The target is a DinB family protein.

Target sequence: MNIELNQVVDDWRYLRNNTKAFINELTDEELNRKMPRPGIDTFMKHFEEMCDVEQAYLDACISGFMEFDCVKENDEYDGSSTKADILSKMQIQDDRIDDIISQYAENKVVWDEDDVKTICSQLRNLCMHETLHIGQLIAFSYTMGISIPEYVVEGWALS

Starting binder sequence: HEERARELMAFLEQLVARAAQLKDPEKAELAQMYKDRFLQLYSELQNSSGESEAAIQARLDALSRQADKFHRYVEKRLKEQAENS

Modelled complex:
């Protein structure tokens, strides 16, 4: 049993719980309210992109190559998904993680000739991506006057 | 289609052989990974149709570009090793 690999999976699940708290607690109006940024400019568009990126990272754990063909350009996400759609997509991908660490723990993921990641490093990089989005969701919640889920407030010692 | 696949396969076989001459196990493994990925994608291409075919071809094109960049690195290092020996 790889302790470091189990720890990064625990980190991923914690981060995904933050994301799900936002999905569950934001109203439909709040999910679709425009943020002052280009591209993924609503909460829902962030969640749509985050699902695609997770799929790309996990697919790469199996194939051995990092490929972004399932990820759209930022300005191509339309935010038309429902909460149920997003939560279902997240569950499908999150359910693959146990099989990946069981069957593919020793795989490598080629990003470039100078950048070949272990599965642990791949998942850590995915955690970094999820954290980057969570930070944006928190900041936009403050500026837009949207309440931040209590789970997120407590986890990050926010005000 | 088939002609380009044969050319890419021949190139990848050459890449594996040249990377082995570096005496660098990590680079030898990487060269083999490029070849193995090509074989997997080509097998998938032969069993695909429509939209799937286009996606697999895009992945093969990306693989070719990455492998070409790595080949230039391998050749540069082999030249440097020859000059230093």
């Amino acid at each position: 049993m790889n302790i470091e690999l189990n720890q990064v999976v625990d980190d991923w699940r914690y981060l995904r719980n933050n994301t799900k708290a936002f999905i569950n607690e934001l109203t439909d109006e709040e999910l679709n309210r425009k943020m002052p940024r280009p591209g993924i400019d609503t909460f829902m568009k962030h969640f749509e992109e985050m699902c695609d990126v997770e799929q790309a990272y996990l697919d790469a754990c199996i194939s051995g190559f990092m490929e972004f063909d399932c990820v759209k350009e930022n300005d191509e996400y339309d935010g038309s998904s429902t909460k149920a759609d997003i939560l279902s997509k997240m569950q499908i991908q999150d359910d693959r993680i146990d099989d990946i660490i069981s069957q593919y723990a020793e795989n490598k993921v080629v990003w470039d000739e100078d950048d070949v990641k272990t599965i642990c490093s791949q998942l850590r990089n995915l955690c970094m991506h999820e954290t980057l989005h969570i930070g944006q969701l928190i900041a936009f919640s403050y500026t837009m006057g949207i309440s931040i889920p209590e789970y997120v407030v407590e986890g990050w010692a926010l005000s | 289609h088939e002609e380009r696949a044969r050319e890419l396969m021949a190139f990848l076989e050459q890449l594996v052989a040249r990377a082995a001459q570096l005496k660098d196990p990590e680079k030898a493994e990487l060269a083999q990974m490029y070849k193995d990925r090509f074989l997997q994608l080509y097998s998938e291409l032969q069993n695909s149709s429509g939209e799937s075919e286009a996606a697999i071809q895009a992945r093969l094109d990306a693989l070719s570009r990455q492998a070409d960049k790595f080949h230039r690195y391998v050749e540069k290092r082999l030249k440097e090793q020859a000059e230093n020996s």

All structures and outcomes here come from computational prediction, and none has been confirmed by experiment.

## Binder positions 30 and 59

The starting binder is the first template. This design puts tyrosine in place of Leu30, which rests on the target's Val110 and Glu113, and asparagine in place of Arg59, which forms salt bridges with its Glu67 and Asp69.

Predicted affinity is far lower, and no reliable binding pose emerges. The ring may be too bulky, or the lost charge may matter; the two effects cannot be separated.

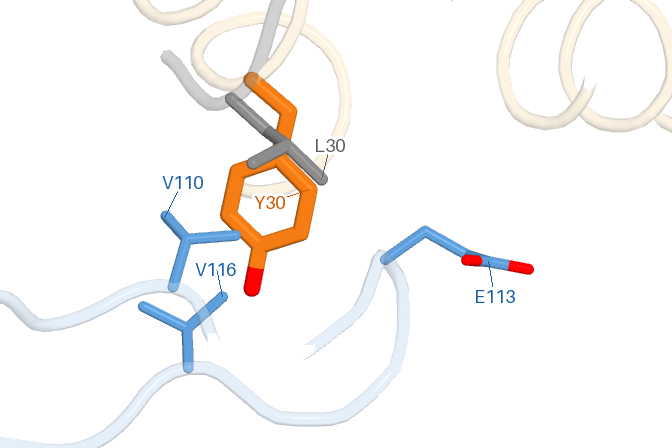
Tyrosine in place of Leu30, overlaid on the template's pose by the target's Val110, Glu113 and Val116, with the old side chain gray, the new orange and target residues blue. Only one of the repeated predictions is pictured each time, with dashes for its possible hydrogen bonds; the text follows the consensus of the predictions, so the two can differ.

## Binder position 62

Lysine goes in place of Ala62, which has no steady contact with the target.

The design comes out ahead in the prediction and becomes the template. Lys62 forms a salt bridge with the target's Glu67 and a hydrogen bond to its Met66 backbone. The binder's Gln66 gains a hydrogen bond too, while Arg59 and Lys69 each lose a salt bridge. The long, positive side chain probably helps by reaching partners that alanine cannot.

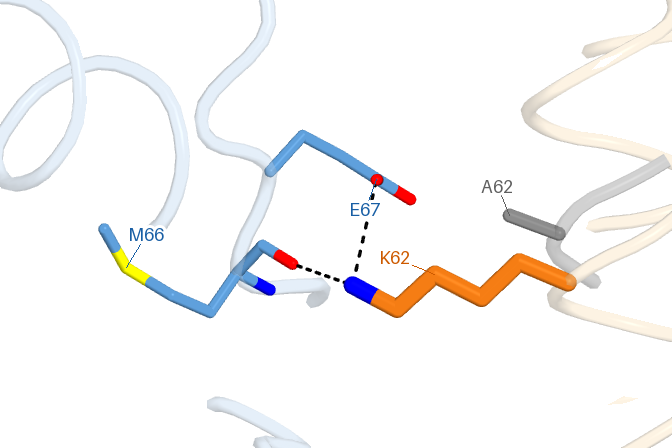
Lysine in place of Ala62, with the target's Met66 and Glu67.

## Binder positions 2, 6 and 73

Glutamines go in place of Glu2 and Arg6, and phenylalanine in place of Tyr73. None of these residues steadily touches the target.

Predicted affinity is essentially unchanged, and the template stays. The new side chains make no lasting contacts either, which likely explains the indifference.

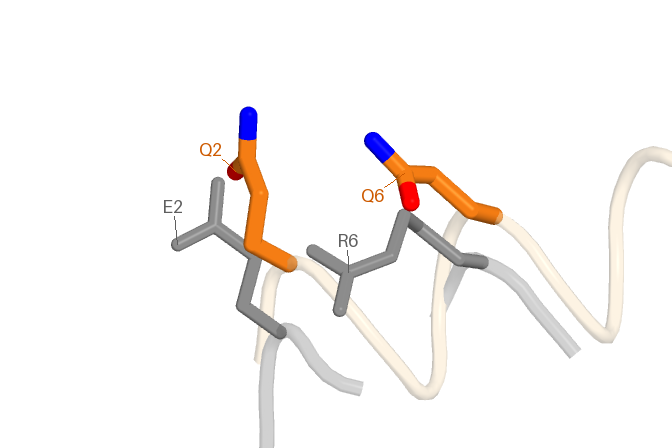
Glutamines in place of Glu2 and Arg6, with no target residue close enough to draw.

## Binder position 66

Histidine goes in place of Gln66, which hydrogen-bonds to the backbone of the target's Trp111.

The design scores far below the template. His66 lies against the target's Phe65 and Glu67, hydrogen-bonding to the latter. The binder shifts, and its Leu30, Met33 and Arg37 each lose a contact. The ring's new partners apparently do not repay the loss of the backbone bond and the surrounding fit.

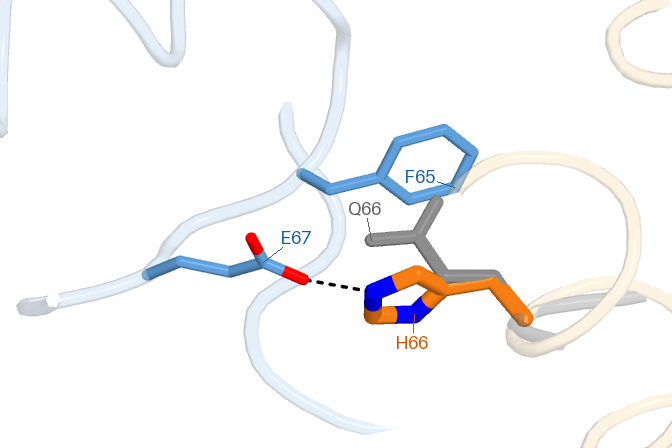
Histidine in place of Gln66 by the target's Phe65 and Glu67, with the old binder overlaid on the new pose.

## Binder positions 30, 62 and 63

This design has isoleucine in place of Leu30, phenylalanine in place of Lys62 and glutamine in place of Leu63. On the target, Leu30 touches Val110 and Glu113, Lys62 engages Met66 and Glu67, and Leu63 meets Phe65.

Predicted affinity decreases. Ile30 touches the target's Val110 and Val116, and Gln63 keeps Phe65 while hydrogen-bonding to Glu67. Phe62 leans on Glu67 but can supply neither of lysine's polar bonds. That is a plausible cost, although no edit is isolated.

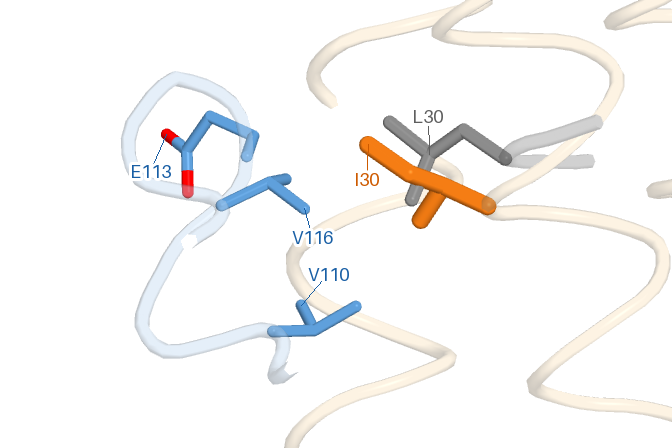
Isoleucine in place of Leu30, with the target's Val110, Glu113 and Val116.

## Binder positions 28 and 66

Isoleucine goes in place of Ala28, which lacks a steady contact, and histidine in place of Gln66, the partner of the target's Trp111 backbone.

The pair is computed to be strongly unfavorable. Ile28 finds no partner, while His66 turns to the target's Phe65 and Glu67. The pose moves, taking the binder's Met33 and Arg37 off Phe65. Histidine alone suffices for a loss this large, so it is the likely cause.

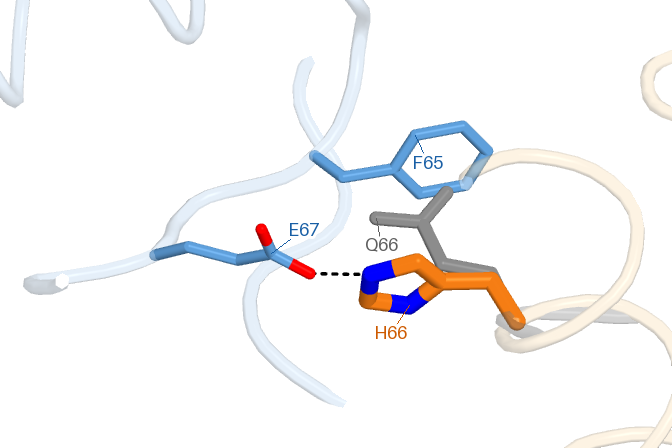
Histidine in place of Gln66 by the target's Phe65 and Glu67, with the earlier binder superimposed on the new pose.

## Binder position 37

Lysine goes in place of Arg37, which lies against the target's Phe65 and forms a salt bridge with its Glu67.

The design comes out far behind in the prediction, with no dependable pose. Positive charge alone is evidently insufficient. Arginine's longer reach and flat guanidinium group may let it serve an aromatic ring and a carboxylate at once.

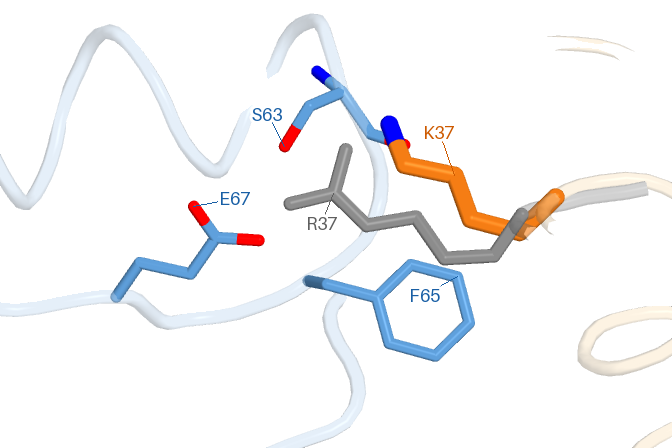
Lysine in place of Arg37, with the target's Ser63, Phe65 and Glu67.

## Binder positions 66 and 71

Histidine goes in place of Gln66, bonded to the target's Trp111 backbone, and glutamine in place of His71, which has no steady partner.

Predicted affinity is much lower. Gln71 stays out of contact, and His66 meets the target's Phe65 and Glu67. The binder shifts, losing the contacts of Leu30 with the target's Val110 and of Met33 and Arg37 with its Phe65. On this template, histidine seems to unsettle the neighboring packing.

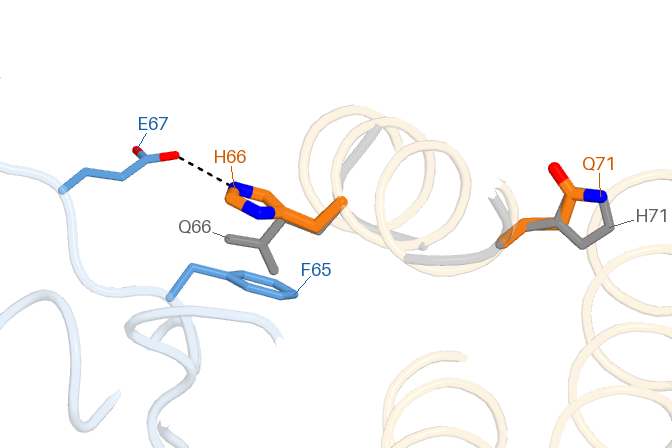
Histidine in place of Gln66 and glutamine in place of His71, with the target's Phe65 and Glu67 and the old binder overlaid on the new pose.

## Binder positions 32 and 69

Glutamate goes in place of Gln32, which has no steady contact, and arginine in place of Lys69, which rests on the target's Glu113 and forms a salt bridge with it.

Predicted affinity increases, and both edits enter the template. Arg69 preserves lysine's contacts, Glu32 makes none, and the binder's Tyr34 gains a hydrogen bond to the target's Glu113 backbone. Arginine, being at the interface, is the likelier contributor, but neither edit is tested alone.

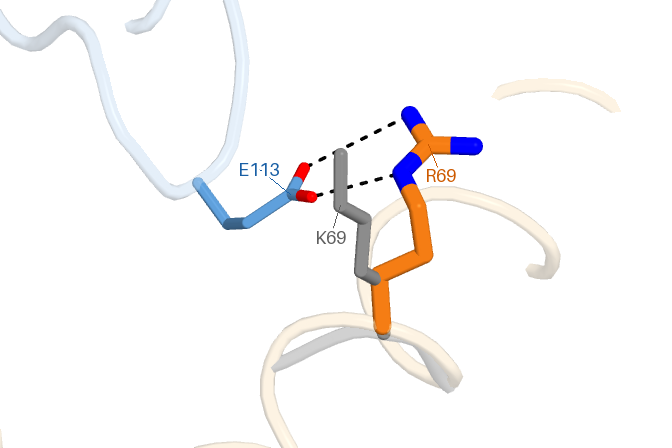
Arginine in place of Lys69, with the target's Glu113.

## Binder positions 13, 66 and 69

This design has glutamine in place of Glu13, phenylalanine in place of Gln66 and lysine in place of Arg69. Glu13 has no steady partner, Gln66 engages the target's Trp111 backbone and Asp112, and Arg69 pairs with its Glu113.

It scores below the template. In a shifted pose, Phe66 lies against the target's Phe65, Lys69 only grazes its Met66, and Gln13 remains out of contact. The binder's Tyr34 also loses its hydrogen bond. A weaker hold on target residues 111 to 113 may explain the decline.

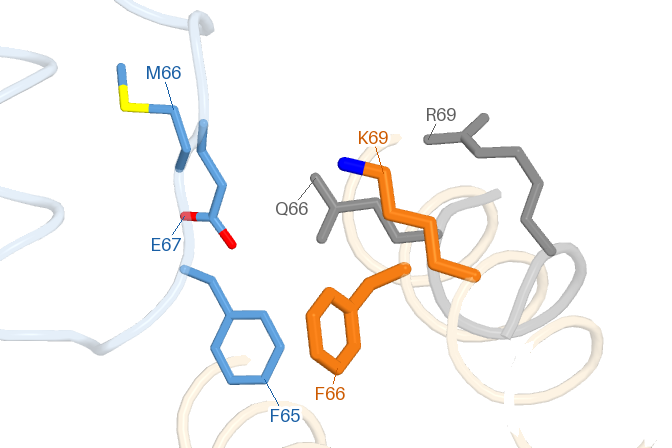
Phenylalanine in place of Gln66 and lysine in place of Arg69, with the target's Phe65, Met66 and Glu67 and the old binder overlaid on the new pose.

## Binder positions 66, 73 and 77

Histidine goes in place of Gln66, phenylalanine in place of Tyr73 and methionine in place of Arg77. Only Gln66 has steady contacts, with the target's Trp111 and Asp112.

The design comes out ahead in the prediction, and all three edits are carried forward. The binder settles differently: His66 meets the target's Phe65, Phe73 covers its Glu113 and Asp114, and Met77 touches Asp114. The binder's Lys27 gains a salt bridge to Asp114, and its Arg69 now hydrogen-bonds to target backbone.

Histidine was unfavorable on an earlier template, where Phe73 was part of a neutral design. Perhaps positions 69, 73 and 77 now support the shift that accompanies a ring at 66, though no single edit can take the credit.

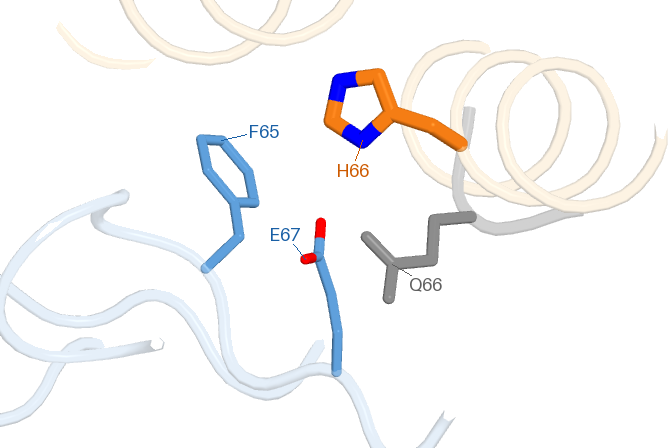
Histidine in place of Gln66 beside the target's Phe65 and Glu67, with the previous binder laid over the new pose.

## Binder position 34

Phenylalanine goes in place of Tyr34, which touches the target's Phe65 and Val110 and hydrogen-bonds to its Glu113 backbone.

Predicted affinity is lower. Phe34 retains both nonpolar contacts but cannot make the hydrogen bond. Since the residues differ only by a hydroxyl group, that bond probably accounts for the difference.

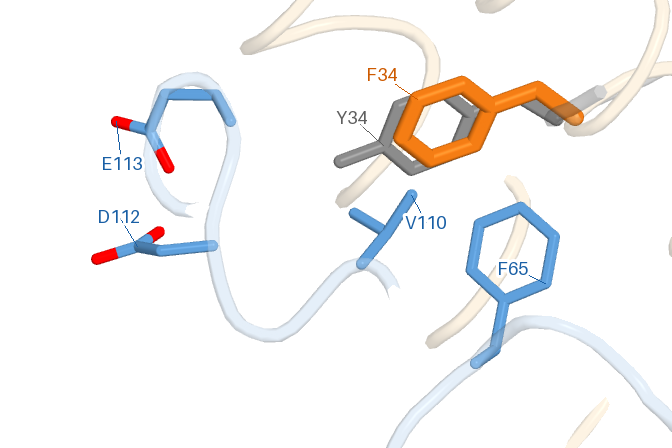
Phenylalanine in place of Tyr34, with the target's Phe65, Val110, Asp112 and Glu113.

## Binder positions 65, 69 and 72

Lysine goes in place of Arg65, glutamate in place of Arg69 and alanine in place of Arg72. Arg65 and Arg72 form salt bridges with the target's Asp69 and Glu113, respectively, while Arg69 hydrogen-bonds to the backbone of its Met66, Val110 and Trp111.

The combination is computed to be highly unfavorable. None of the replacements holds a steady contact, and the binder's Tyr34 loses its hydrogen bond. Glutamate cannot donate hydrogen bonds as arginine does, and less positive charge probably suits this acidic surface poorly. Each edit's share is unknown.

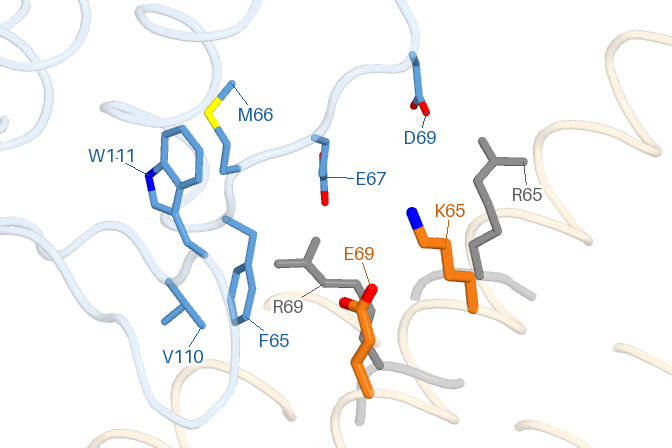
Glutamate in place of Arg69 and lysine in place of Arg65, with the target's Phe65, Met66, Glu67, Asp69, Val110 and Trp111.

## Binder position 37 and its charge

Glutamate goes in place of Arg37, which touches the target's Ser63 and Phe65 and pairs with its Glu67.

Predicted affinity decreases. Glu37 keeps the first two contacts but loses the salt bridge, the likely cost. The binder's Arg69 now pairs with Glu67, which may cushion the loss. Lysine's larger penalty came on a different template, so the two are not directly comparable.

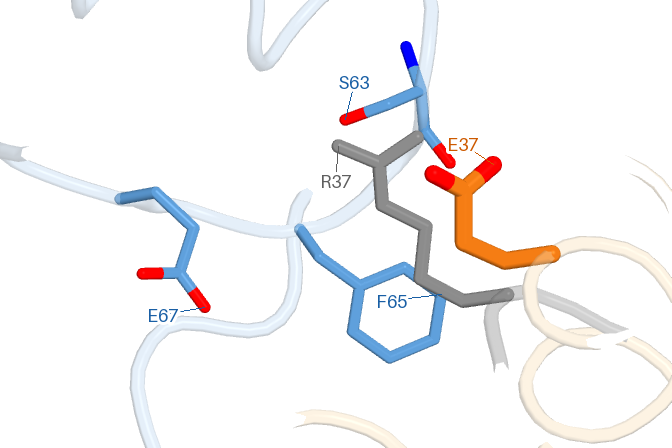
Glutamate in place of Arg37, with the target's Ser63, Phe65 and Glu67.

## Binder positions 30, 37 and 41

This design has tyrosine in place of Leu30, aspartate in place of Arg37 and tyrosine in place of Leu41. On the target, Leu30 touches Asp114 and Val116, Arg37 engages Ser63, Phe65 and Glu67, and Leu41 just brushes Glu67.

It scores far below the template and yields no trustworthy pose. Aspartate would bring like charge toward the target's Glu67, and either tyrosine could crowd the interface, but these explanations remain conjecture.

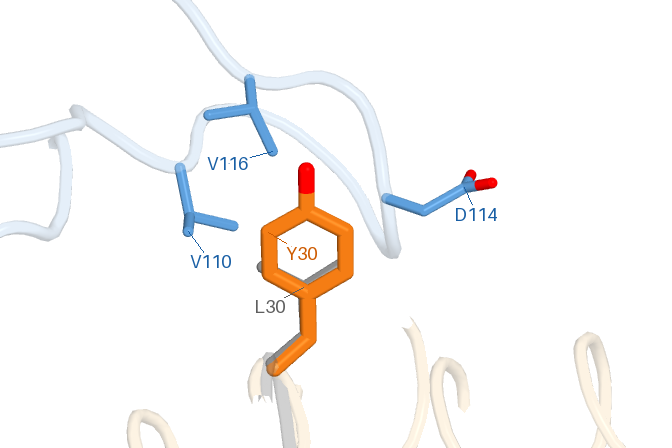
Tyrosine in place of Leu30, overlaid on the template's pose by the target's Val110, Asp114 and Val116.

## Binder position 2

Glutamine goes in place of Glu2, which sits in the first helix without a steady target contact.

The design comes out level in the prediction, and the template stays. Gln2 also finds no partner, so the change of charge is probably too remote to matter.

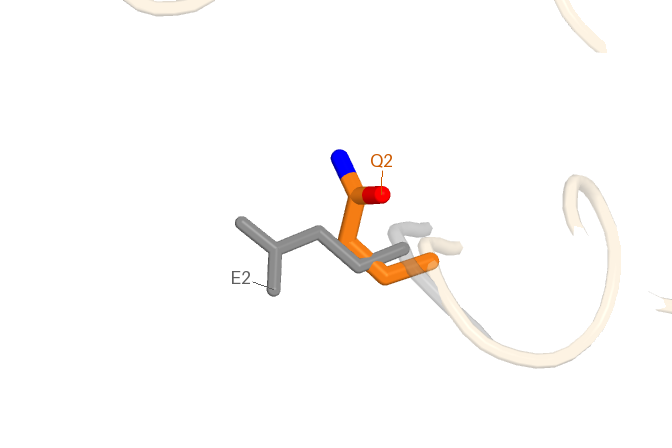
Glutamine in place of Glu2, with no target residue near enough to show.

## What the predictions favor

The best design carries Glu32, Lys62, His66, Arg69, Phe73 and Met77. Its modelled interface is confident, and its predicted affinity is far higher than the starting binder's.

Final binder sequence: HEERARELMAFLEQLVARAAQLKDPEKAELAEMYKDRFLQLYSELQNSSGESEAAIQARLDKLSRHADRFHRFVEKMLKEQAENS

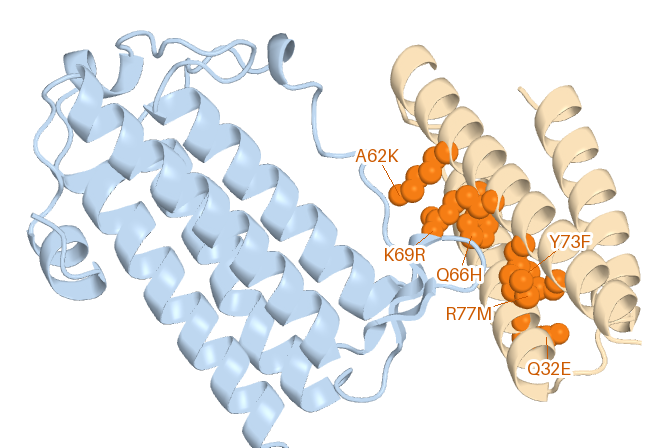
The final complex, with the target pale blue, the binder pale orange and side chains that differ from the start as orange spheres.

The target offers acidic loops beside a nonpolar patch that includes Phe65, Val110 and Val116. The predictions favor meeting the acids with long, positive side chains on the binder's second and third helices. Single edits support Lys62 and Arg37; grouped edits suggest keeping Arg65, Arg72 and the backbone-bonding Arg69. Lys27 and Lys76 add salt bridges to the target's Asp114.

Against the nonpolar patch, the favored binder presents Leu30, Met33 and Tyr34, whose hydroxyl also bonds to target backbone. His66 is favored only alongside Arg69, Phe73 and Met77, with the last two resting on the loop bearing the target's Asp114. The edits tried in the first helix show no computed benefit.

The predictions argue against replacing Arg37, even with lysine, removing Tyr34's hydroxyl, or stripping positive charge from the third helix's contact face. Tyrosine at position 30 is also suspect, although it is never tested alone.